Engineer: The target is an N-acetyltransferase from Pseudoclavibacter, possibly just one domain of it: MDGMSGTVFRQDTESERFVLRDEEGALLSAVDYRVNGPVIALTHVFTPPALRGRGWAAEAMRHTVDHIAQQGDLRVRPSCWYAARWFERHPERASLLVDASAAH

The starting binder is a nanobody: EVQLVESGGGQVETGGSLRLSCQASGSTDSINTMAWFRQRPGKEREFVATIRSSSGSTTYGSSVKGRFTISRDNAKSTVYLQMNSLKPEDTAVYYCYAFYGFDASWGQGTQVTVSS

Where does it sit?

Analyst: On a largely helical surface running from about P78 to the target's C-terminal tail. The nanobody's CDR3 lies against target C80, A84, L97 and A100, CDR1 and CDR2 meet E88, and framework side chains cover P91, E92 and A94. Numbering is sequential along each chain and follows no antibody scheme. All structures and binding effects here are computed, and none has been measured.

Engineer: What does T33→V in the binder's CDR1 do?

Analyst: The modelled interface improves greatly, and this candidate becomes the incumbent, the design to beat. T33 only grazes target E88, whereas valine rests against it. Replacing a hydroxyl with a methyl probably suits the nonpolar stem of that glutamate. Elsewhere, binder F99 gains contact with target F87, while binder F47 loses P91.

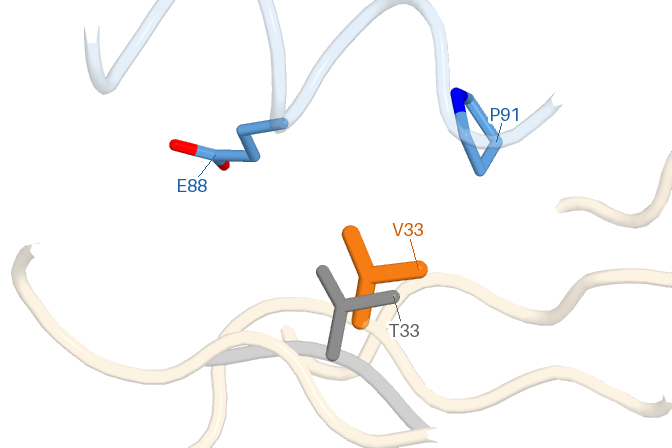
T33→V beside target E88 and P91, with the old side chain gray, the new one orange and target residues blue. These views use one predicted model apiece and draw its polar contacts as dashes; the text counts only contacts that most of the models share.

Engineer: And the same substitution in CDR2, T50→V?

Analyst: Predicted binding is essentially unchanged, so T50 stays. Both side chains lie against target P91, and the extra nonpolar character seems to add nothing there.

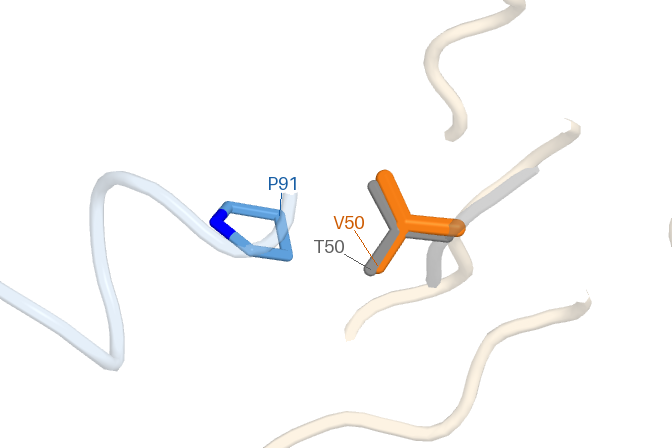
T50→V with target P91.

Engineer: How about N32→Y in CDR1?

Analyst: That is computed to be strongly unfavorable. N32 sits against target E88, but with tyrosine no reliable binding arrangement emerges. The ring may be too bulky for the space.

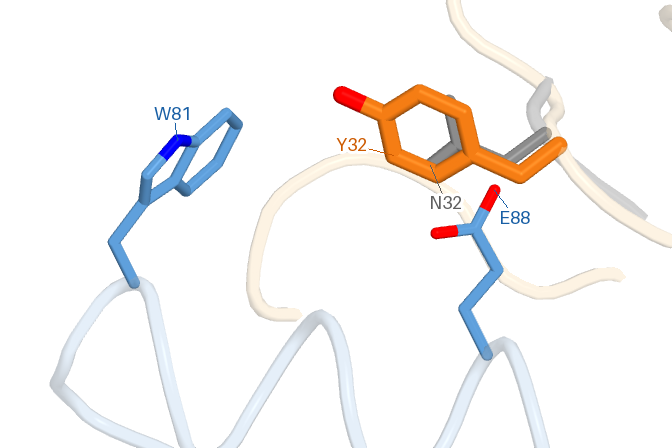
N32→Y with target W81 and E88.

Engineer: What about Y97→F, at the base of CDR3?

Analyst: The candidate is predicted to bind more weakly. Tyrosine touches target A94, and phenylalanine keeps that contact while adding target L97. The contacts therefore don't explain the loss, though it suggests that the hydroxyl is useful.

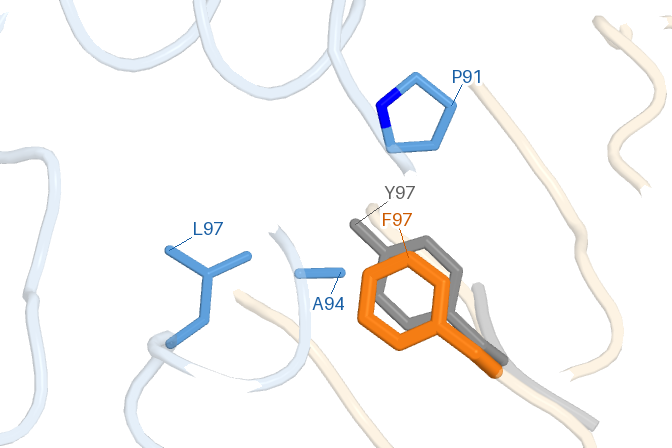
Y97→F with target P91, A94 and L97.

Engineer: And N32→F?

Analyst: The modelled interface deteriorates sharply. Asparagine's contact with target E88 again gives way to an uncertain placement of the nanobody. Since phenylalanine has no hydroxyl, the large ring it shares with tyrosine is the likelier problem.

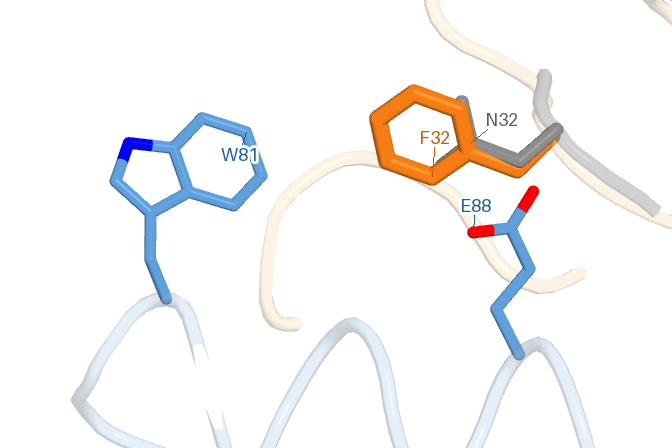
N32→F with target W81 and E88.

Engineer: What happens with F99→W in CDR3?

Analyst: It is computed to be unfavorable. F99 nestles among target P78, A84, F87, E88 and L97, a mostly hydrophobic patch. Tryptophan retains those neighbors except F87, so the larger ring apparently fits less well.

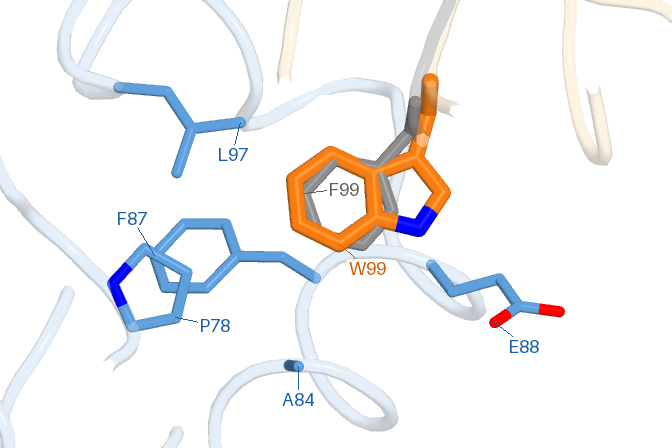
F99→W with target P78, A84, F87, E88 and L97.

Engineer: Further along CDR3, A104→V?

Analyst: This candidate is predicted to bind far more weakly. A104 touches target L97, and its backbone hydrogen-bonds to the backbone of target A100. With valine, the complex has no dependable arrangement. Backbone pairing holds chains close together, which may leave no room for a branched side chain.

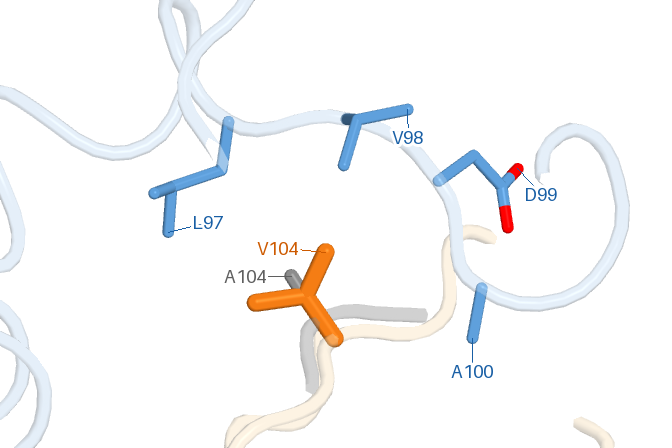
A104→V with target L97, V98, D99 and A100.

Engineer: How does F99→Y fare?

Analyst: The modelled interface deteriorates greatly. Tyrosine still meets target F87, E88 and L97 and makes a hydrogen bond to the A84 backbone, but it gives up the nonpolar contacts with P78 and A84. That bond probably cannot repay the cost of putting a hydroxyl in a greasy patch.

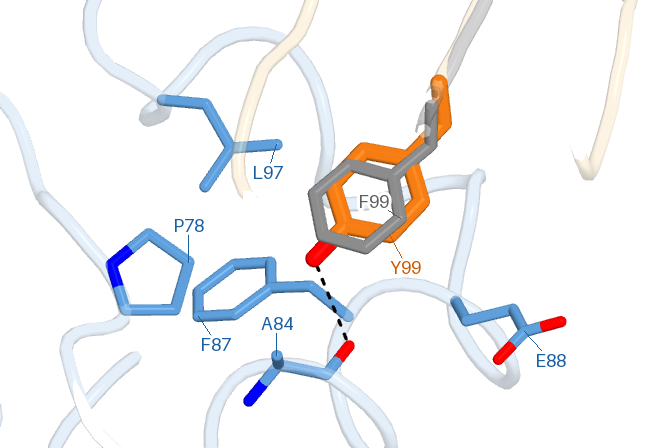
F99→Y with target P78, A84, F87, E88 and L97.

Engineer: And V33→K in CDR1?

Analyst: It is computed to be highly unfavorable. Valine lies against target E88, and although lysine could in principle pair with that acid, the nanobody finds no convincing position. The spot seems to suit something compact and nonpolar better than a long, charged chain.

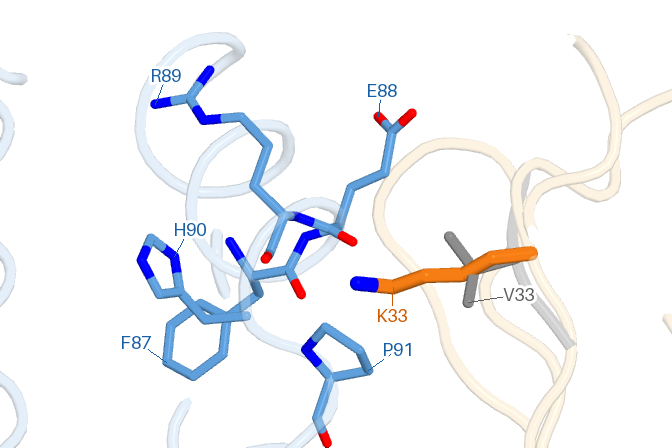
V33→K laid onto the earlier design's pose, with target F87, E88, R89, H90 and P91.

Engineer: What about F99→Y together with A104→E?

Analyst: Much weaker binding is predicted. The incumbent uses both positions to contact target L97, and this candidate has no trustworthy arrangement. Glutamate would bring bulk and charge beside that leucine, but F99→Y is already costly alone, so its share is unknown.

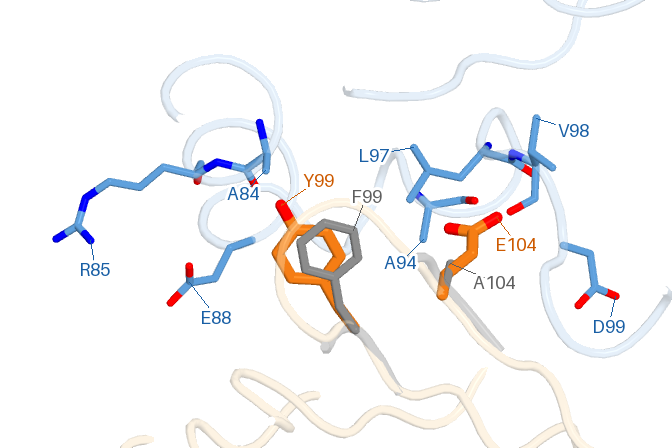
F99→Y and A104→E laid onto the earlier design's pose, with target A84, E88, A94, L97 and D99.

Engineer: In CDR2, what does R52→H do?

Analyst: The modelled interface holds about level, and R52 remains. Arginine forms a salt bridge with target E88, while histidine hardly reaches it. The bridge may contribute little overall, as is common when charges can also be satisfied by water.

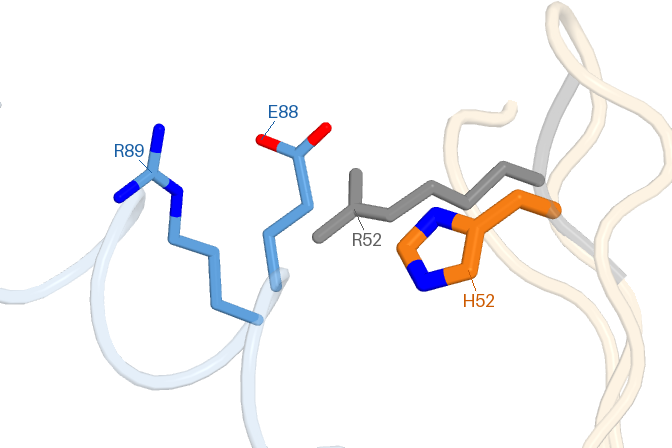
R52→H with target E88 and R89.

Engineer: And T50→S?

Analyst: This one is predicted to bind more tightly and becomes the incumbent. Serine keeps threonine's contact with target P91, and binder F47 regains its own contact with that proline. Removing a methyl, which valine also carries, may let the surfaces settle closer.

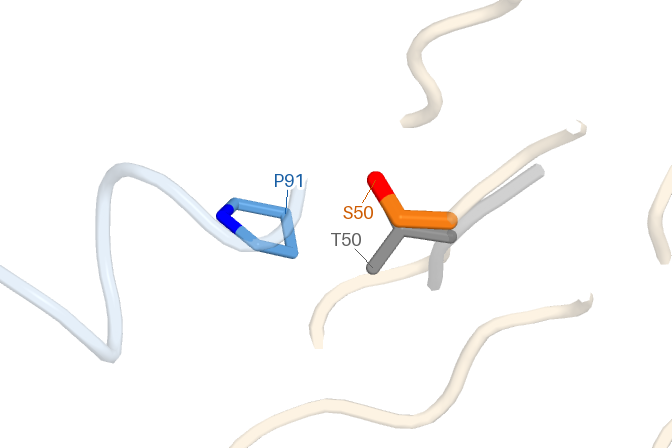
T50→S with target P91.

Engineer: What comes of F102→W with S105→G, both in CDR3?

Analyst: The pair is computed to be favorable, and both substitutions enter the incumbent. Tryptophan lies against target S79, C80, W81 and A84, just as phenylalanine does by this stage. S105 skims target D99, A100 and S101, and glycine skims only S101. A broader ring could cover more surface, and glycine could ease the backbone, but neither can be credited separately.

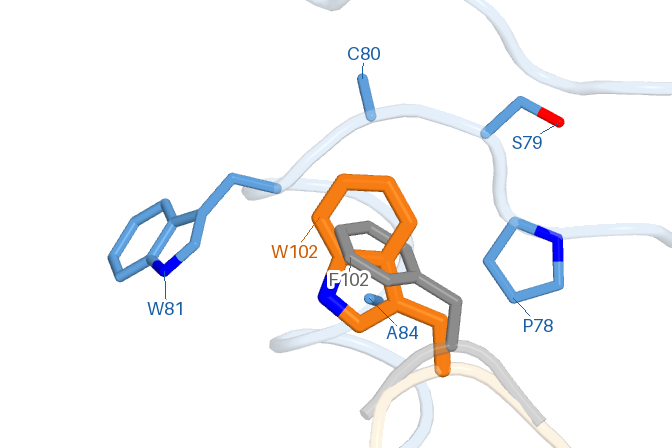
F102→W with target P78, S79, C80, W81 and A84.

Engineer: How about R52→N?

Analyst: It is computed to be roughly neutral, so arginine stays. The salt bridge to target E88 dwindles to a glancing contact. As with histidine, this suggests the charge pair is dispensable.

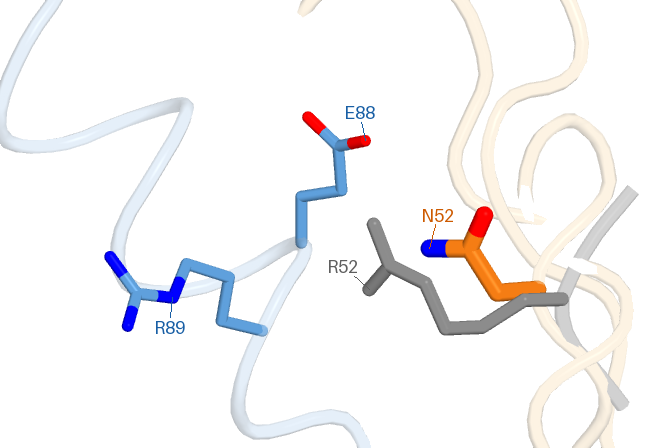
R52→N with target E88 and R89.

Engineer: And S50→M in CDR2 with D103→E in CDR3?

Analyst: The modelled interface deteriorates severely. In the incumbent, S50 touches target P91 and D103 touches target A100, but the candidate cannot be placed with confidence. Both side chains grow longer. Crowding by methionine would fit the gain from serine, yet either substitution could be responsible.

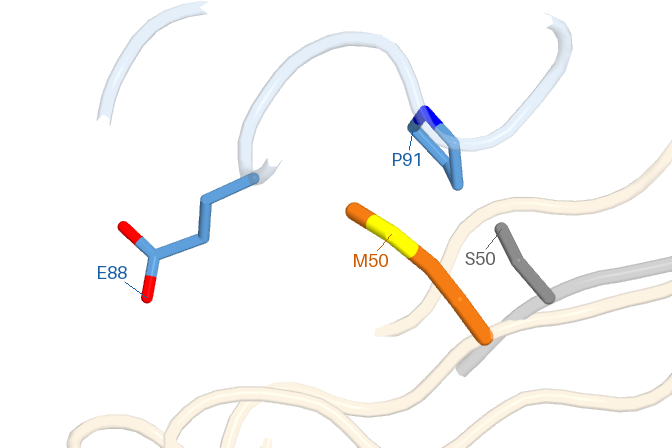
S50→M with target E88 and P91.

Engineer: What about V33→T with G105→S?

Analyst: The candidate is predicted to bind far more weakly. In the incumbent, V33 rests on target E88 and P91 while G105 brushes S101. With both starting residues restored, no reliable arrangement appears. Losing valine is a plausible cause, given its earlier effect alone, but serine may contribute. The contacts don't explain why the pair is so disruptive when the starting design accommodates both.

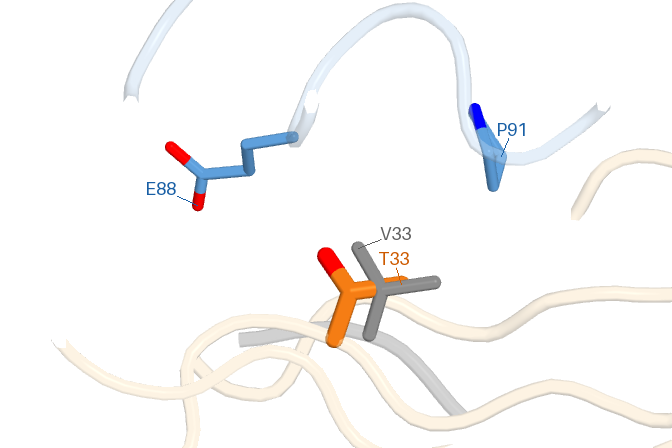
V33→T with target E88 and P91.

Engineer: Which design comes out best overall?

Analyst: The one carrying T33→V, T50→S, F102→W and S105→G. Its interface is modelled with confidence, and it is predicted to bind much more tightly than the start. Its sequence is: EVQLVESGGGQVETGGSLRLSCQASGSTDSINVMAWFRQRPGKEREFVASIRSSSGSTTYGSSVKGRFTISRDNAKSTVYLQMNSLKPEDTAVYYCYAFYGWDAGWGQGTQVTVSS

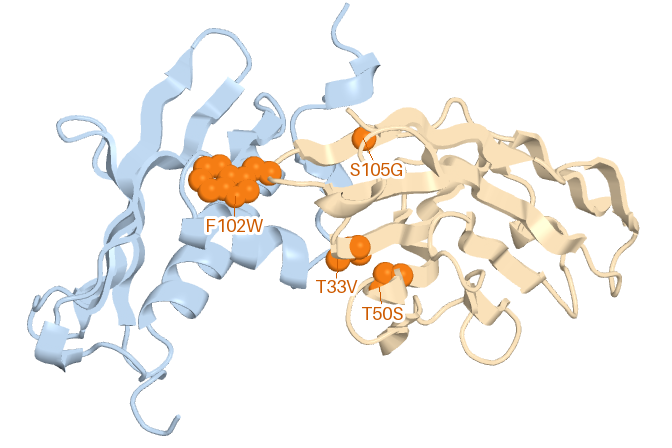
The final complex, with the target pale blue, the binder pale orange and side chains that differ from the start as orange spheres.

Engineer: So what does this target want from a binder?

Analyst: The predictions favor closely fitted, mostly nonpolar contact. On the binder, that means compact valine at 33 against target E88 and P91, small serine at 50 beside P91, and phenylalanine at 99 among A84, F87, E88 and L97. They also favor keeping N32 by E88, Y97 on A94, and alanine at 104, where the backbone pairs with target A100. W102, lying over target S79 to W81 and A84, is favored in combination with G105. Binder framework residues F37, F47 and W106 complete the surface, though their importance is untested.

Position 52 tolerates histidine or asparagine, so its salt bridge looks optional. The predictions argue against aromatic rings at 32, lysine at 33, valine at 104, removing the hydroxyl at 97, and a hydroxyl or larger ring at 99. Here, an added contact or hydrogen bond does not by itself mean tighter predicted binding.